Client: A loop tyrosine sits beside a hydrophobic patch and several arginines on my target, archaeal molybdopterin converting factor subunit 1.

The target is: MRVQVKLFASYREVVGVRQLAWTLRDGETLGALVDAVVDAYPRLRGHRDTMFLAVNRAYAQPDVVLRDGDEVALLPPVSGGFE

My 94-residue starting minibinder is: GPKADREDFIELMVELVIDAYKRFPPKDDPAELRRYLAGLVDDYRRKSPDGSKAALKALVNAMQARLLELLKDNPEAVAFARRVKAIFLSVVDQ

Backbone model:
């Protein structure tokens, strides 16, 4: 399956693009996508567990199963917001 | 460019405010909230065509004030809405 990964704020500078097309195996979760993205862009690794995640413009947990054509938004964490 | 980036963010922000509204009881039809937010965005575009950071923060604050007003009787919903506001303001500052 293919999904569109939209990057916001400083993530656009780290990755160098506004969005990426990402290919995954069918049945993969949002968490698996995040793992793949931070593995490809190691400067994001510190944000793996703290990113705000949206799927199709709704807040989503990492255990959500992705579908072909999904739009995934990755937003940087708020400093100290989840502590 | 910077204008396209702001427009992408504004579109996401509107939909995330609507999503936050829909998550909590009574889970009413968001159509009126959507029209209200569209009016705020239209005012922002008209008054700040070059899109200053201050104007974008004011838009975030206005959307969140309406969301908090609608959710004010549910502490869990208020807490969620405040976290959403903090995310949006953080994005604007970056």
């Amino acid at each position: 399956m293919r999904v569109q990964v939209k990057l916001f704020a400083s993530y656009r500078e780290v990755v160098g693009v506004r969005q990426l097309a990402w290919t995954l195996r069918d049945g993969e979760t949002l968490g698996a996508l995040v793992d793949a993205v931070v593995d490809a862009y190691p400067r994001l690794r510190g944000h793996r567990d703290t990113m705000f995640l949206a799927v199709n413009r709704a807040y989503a947990q990492p255990d959500v199963v992705l579908r072909d054509g999904d739009e995934v938004a990755l937003l940087p964490p708020v400093s100290g917001g989840f502590e | 460019g910077p204008k396209a980036d702001r427009e992408d963010f504004i579109e996401l922000m509107v939909e995330l405010v609507i999503d936050a509204y829909k998550r909590f009881p009574p889970k009413d039809d968001p159509a009126e909230l959507r029209r209200y937010l569209a009016g705020l965005v239209d005012d922002y575009r008209r008054k700040s065509p070059d899109g200053s950071k201050a104007a974008l923060k004011a838009l975030v604050n206005a959307m969140q004030a309406r969301l908090l007003e609608l959710l004010k009787d549910n502490p869990e919903a208020v807490a969620f809405a405040r976290r959403v506001k903090a995310i949006f303001l953080s994005v604007v500052d970056q």

Consultant: Its helices 1 and 4 meet that tyrosine, Y59, and cover target F8, F52 and L75, while acidic side chains pair with target R12, R18 and R57. All structures and binding effects here are computed, presumably reasonable guesses rather than measurements.

Client: Does a binder with D to E at position 8, E to Y at 15 and I to F at 87 retain, exceed or fall short of the starting binding?

Consultant: It falls far short, with no reliable pose predicted. Binder D8 originally pairs with target R12 and R18, E15 lies against target R57, and I87 against target F52, L75 and V78. Larger side chains may fit poorly there.

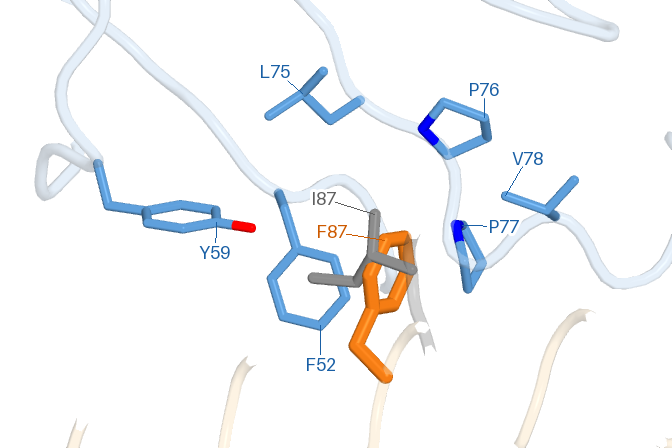
I to F at position 87 (old gray, new orange), with target residues including F52, L75 and V78 in blue. These views use one predicted model apiece and draw its polar contacts as dashes; only those that persist from model to model count as bonds in the text.

Client: Is D to R at position 5, with E to S at 11 and A to S at 86, an upgrade?

Consultant: No, it's a large predicted downgrade. Position 5 trades salt bridges to target R12 and R18 for likely repulsion by R12, which also loses its bridge to binder D8. Binder S11 hydrogen-bonds to target R57 in place of a salt bridge, while S86 still meets target V78.

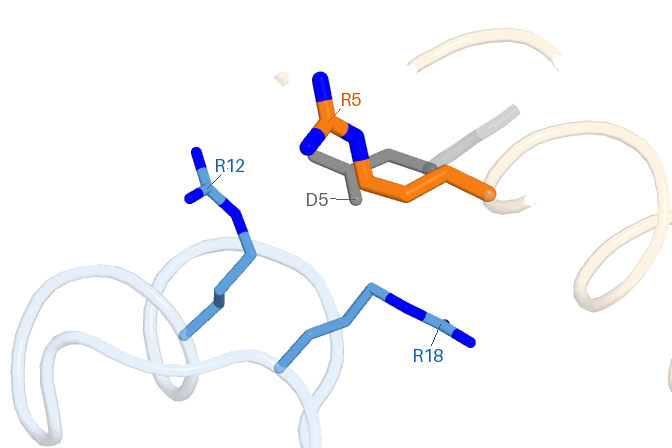
D to R at position 5, with target R12 and R18.

Client: With D to F at position 19, F to E at 80 and V to K at 84, does binding drop?

Consultant: Yes, predicted binding drops sharply. Binder positions 19 and 23 lose their hydrogen bonds to target Y59's backbone, and 80 leaves that tyrosine, though 84 stays against it. New contacts from binder S90 apparently cannot compensate.

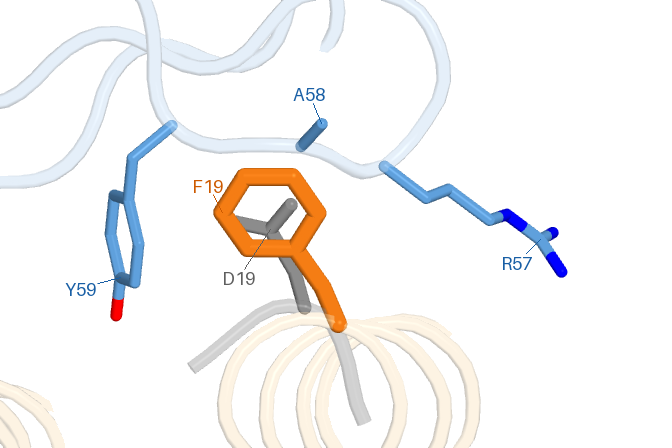
D to F at position 19, with target R57, A58 and Y59.

Client: Do E to L at position 11, A to K at 86 and F to L at 88 weaken or strengthen binding?

Consultant: They greatly weaken it in the prediction, leaving no dependable pose. Leucine cannot replace binder E11's salt bridge to target R57, but the changes beside target V78 and Y59 may also matter.

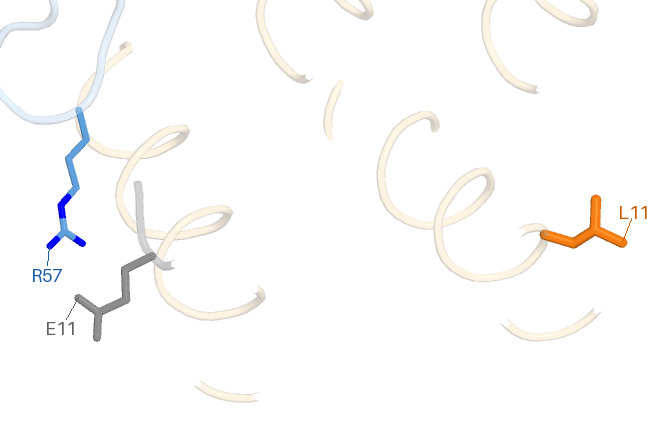
E to L at position 11, with target R57.

Client: Do F to R at position 9, E to I at 15 and F to I at 88 hurt or help?

Consultant: They hurt predicted binding badly, and the binder's placement becomes uncertain. Binder E15 normally rests on target R57. The phenylalanines only graze target F8 and Y59, so they may mainly support the binder's fold.

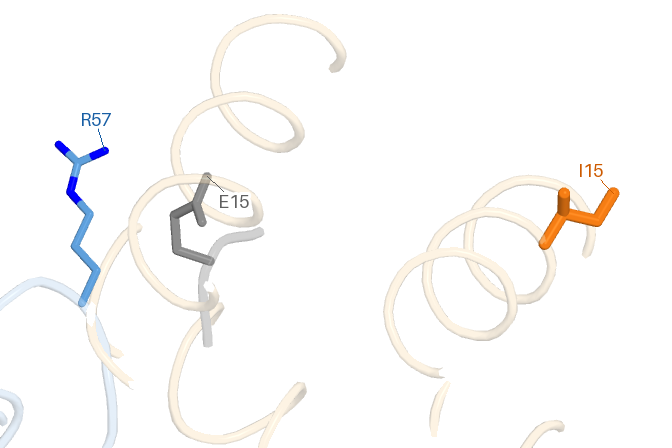
E to I at position 15, with target R57.

Client: Is binding retained with E to D at position 11, F to L at 80 and Q to I at 94?

Consultant: It's predicted to fall far short. The shorter acid loses the bridge to target R57, and leucine misses target Y59. Isoleucine keeps contact with target A9 but gives up glutamine's packing against target P76 and hydrogen bonds to target S10.

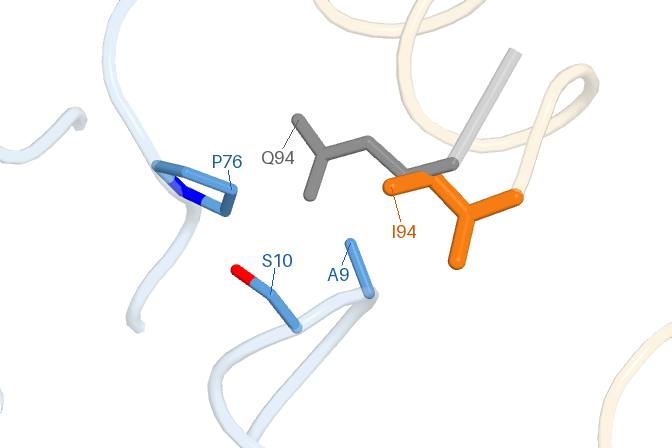
Q to I at position 94, with target A9, S10 and P76.

Client: Is V to A at position 91 an upgrade?

Consultant: Yes, it's a predicted upgrade, and becomes the working design. Alanine only brushes target A9, where valine presses against it, but binder F88 now reaches target L75 and binder Q94 settles against target S10. The smaller side chain may let helix 4 seat better, although binder L16 and V84 leave target Y59.

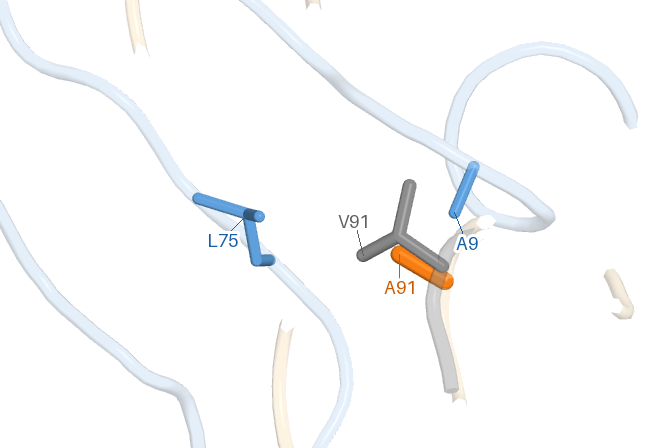
V to A at position 91, with target A9 and L75.

Client: With L to I at position 16, D to N at 42 and Q to M at 64, does binding drop?

Consultant: No, predicted binding climbs, and all three join the working design. Position 16 still meets target F52 and A58, while binder F9 gains packing against target F8. Positions 42 and 64 make no lasting target contact, but this round cannot apportion the credit.

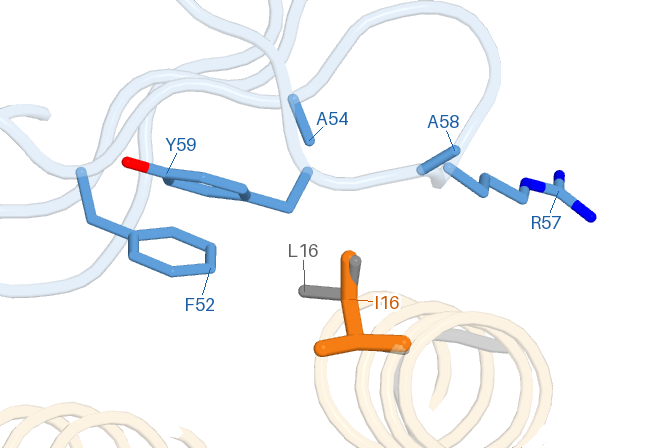
L to I at position 16, with target F52 and A58.

Client: Does R to Y at position 83 weaken or strengthen binding?

Consultant: It greatly weakens modelled binding. Neither side chain holds the target, yet the pose shifts: binder E11 loses its bridge to target R57, and binder F9 moves from target F8 to L75. The effect seems indirect.

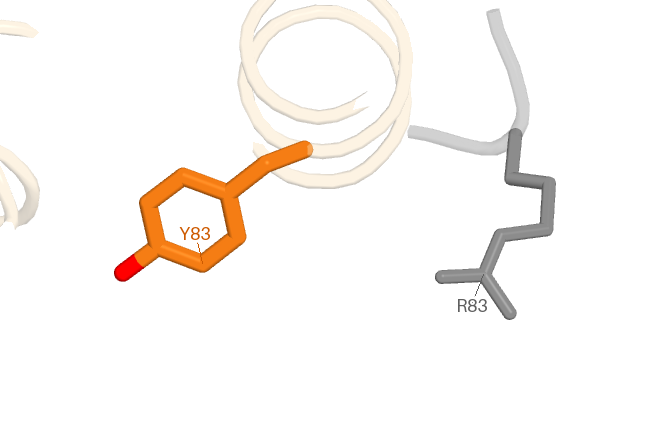
R to Y at position 83.

Client: Does R to Y at position 83 hurt or help alongside P to G at 49 and L to V at 70?

Consultant: The combination hurts predicted binding badly and gives a different pose. None of these positions steadily touches the target, though the previous round suggests the tyrosine could suffice.

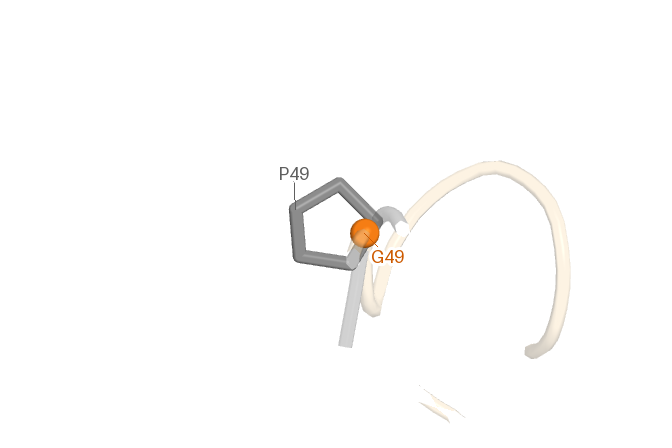
P to G at position 49.

Client: Does A to P at position 4 retain the working design's binding?

Consultant: It falls far short, with no convincing pose predicted. The alanine only grazes target R18, but proline may distort the start of helix 1, next to binder D5's salt bridges.

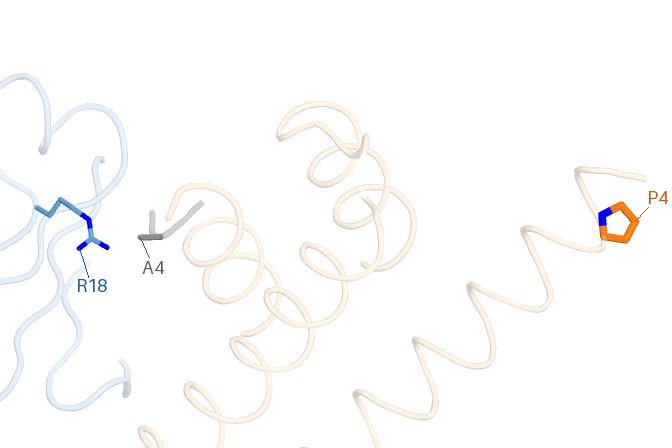
A to P at position 4, with target R18.

Client: Are G to S at position 1, A to E at 4 and R to Y at 83 an upgrade?

Consultant: No, they're a large predicted downgrade, in another pose. Position 4, formerly near target R18, puts an acid beside target E13, which binder S1 brushes. Repulsion may contribute, but the change at 83 is damaging even alone.

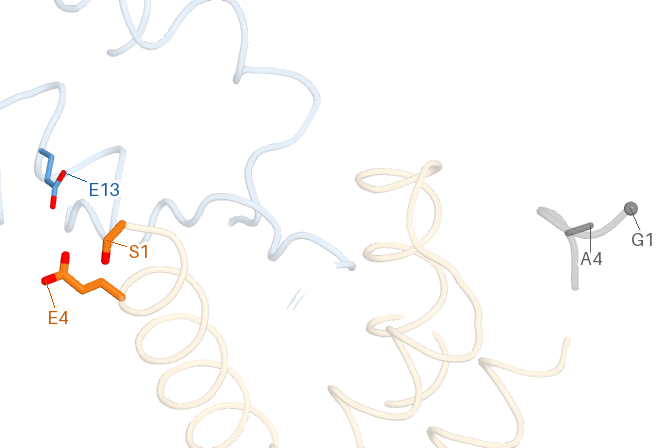
A to E at position 4 and G to S at 1, with target E13.

Client: With I to L at position 16, R to K at 83 and A to V at 91, does binding drop?

Consultant: Yes, predicted binding drops. Position 16 keeps its contacts and 83 still has none. Valine returns to target A9, while binder F88 and Q94 lose their packing against target L75 and S10, again suggesting that 91 should be small.

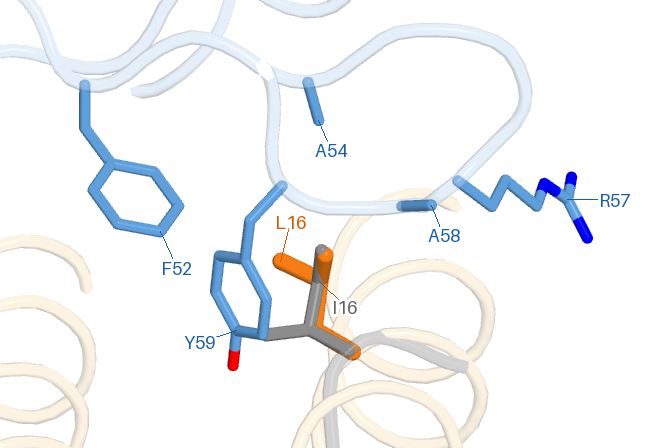
I to L at position 16, with target F52 and A58.

Client: Do I to V at position 16, A to S at 86 and Q to V at 94 weaken or strengthen binding?

Consultant: They weaken it severely in the prediction, and the pose is unresolved. Valine offers target F52 and A58 less surface at 16, and cannot make glutamine's side-chain hydrogen bonds near target S10 at 94. Binder A86 has only a glancing contact with target V78 to lose.

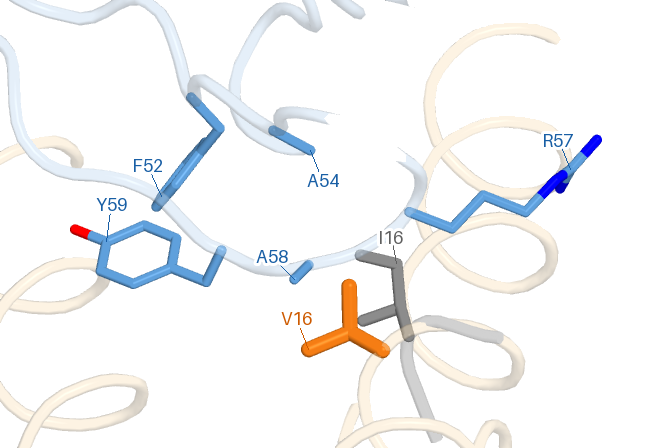
I to V at position 16, with target F52 and A58.

Client: Do D to Q at position 5, R to W at 23 and L to K at 89 hurt or help?

Consultant: They hurt greatly, with no trustworthy pose predicted. They remove the charge that pairs with target R12 and R18 and the arginine that bonds to target Y59's backbone, both plausible causes. Binder L89 has no steady partner on the target.

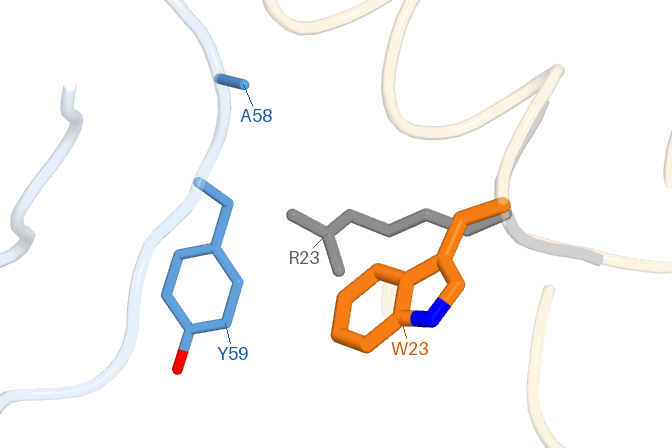
R to W at position 23, with target A58 and Y59.

Client: Does G to S at position 1 alone retain, exceed or fall short of the working design's binding?

Consultant: It falls far short in the prediction, and docks differently. Neither residue engages the target, so the contacts don't explain this.

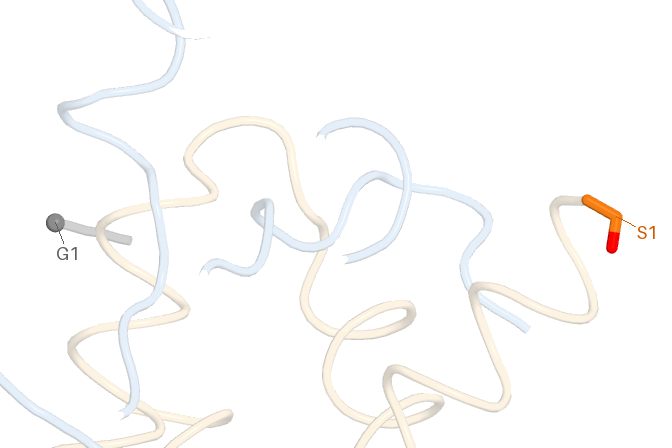
G to S at position 1.

Client: Are I to A at position 16, L to K at 89 and A to L at 91 an upgrade?

Consultant: No, they're a large predicted downgrade, without a settled pose. Alanine may leave a gap over target F52 and A58, while leucine may crowd target A9 and L75.

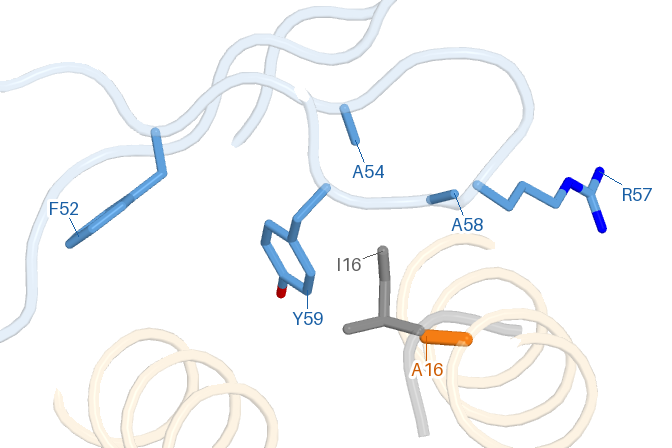
I to A at position 16, with target F52 and A58.

Client: With only L to V at position 70, does binding drop?

Consultant: No, predicted binding holds about steady. Neither side chain on helix 3 maintains a target contact, and the working design keeps leucine.

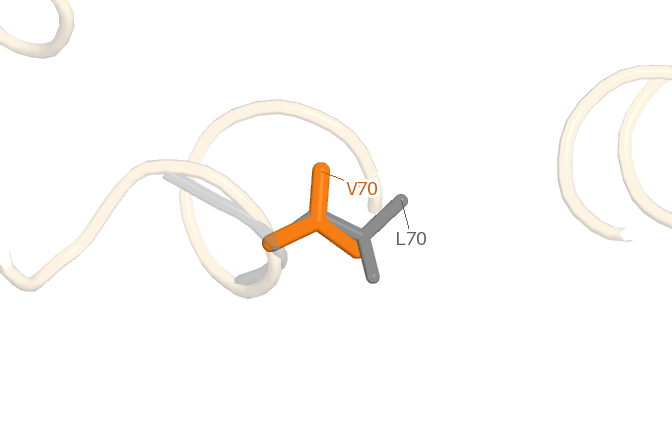
L to V at position 70.

Client: Which design is best overall?

Consultant: The one with L to I at position 16, D to N at 42, Q to M at 64 and V to A at 91. It is predicted to bind far better than the start, with a confidently modelled interface.

Its sequence is: GPKADREDFIELMVEIVIDAYKRFPPKDDPAELRRYLAGLVNDYRRKSPDGSKAALKALVNAMMARLLELLKDNPEAVAFARRVKAIFLSAVDQ

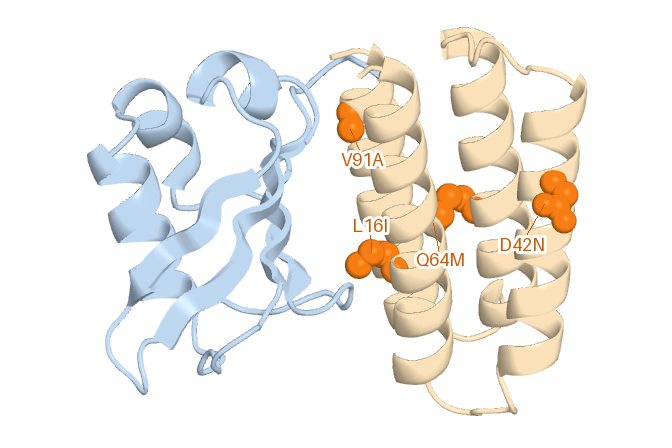
The final complex, target pale blue and binder pale orange, with changed side chains as orange spheres.

Client: What does this target want from a binder?

Consultant: The predictions favor acids at binder positions 5, 8 and 11, facing target R12, R18 and R57, with glutamate's reach at 11. They favor hydrophobic binder F9, L12, I16, V84, I87 and F88 over target F8, F52 and L75. Binder F80 rests against target Y59, whose backbone bonds to binder D19 and R23. A small alanine at 91 appears to help binder Q94 settle against target S10.

They argue against positive charge at 5, proline at 4, tyrosine at 83, serine at 1, bulk at 91, shrinking 16 or making 94 hydrophobic. The warnings at 5, 16 and 94 are less certain, because those changes only appear alongside others.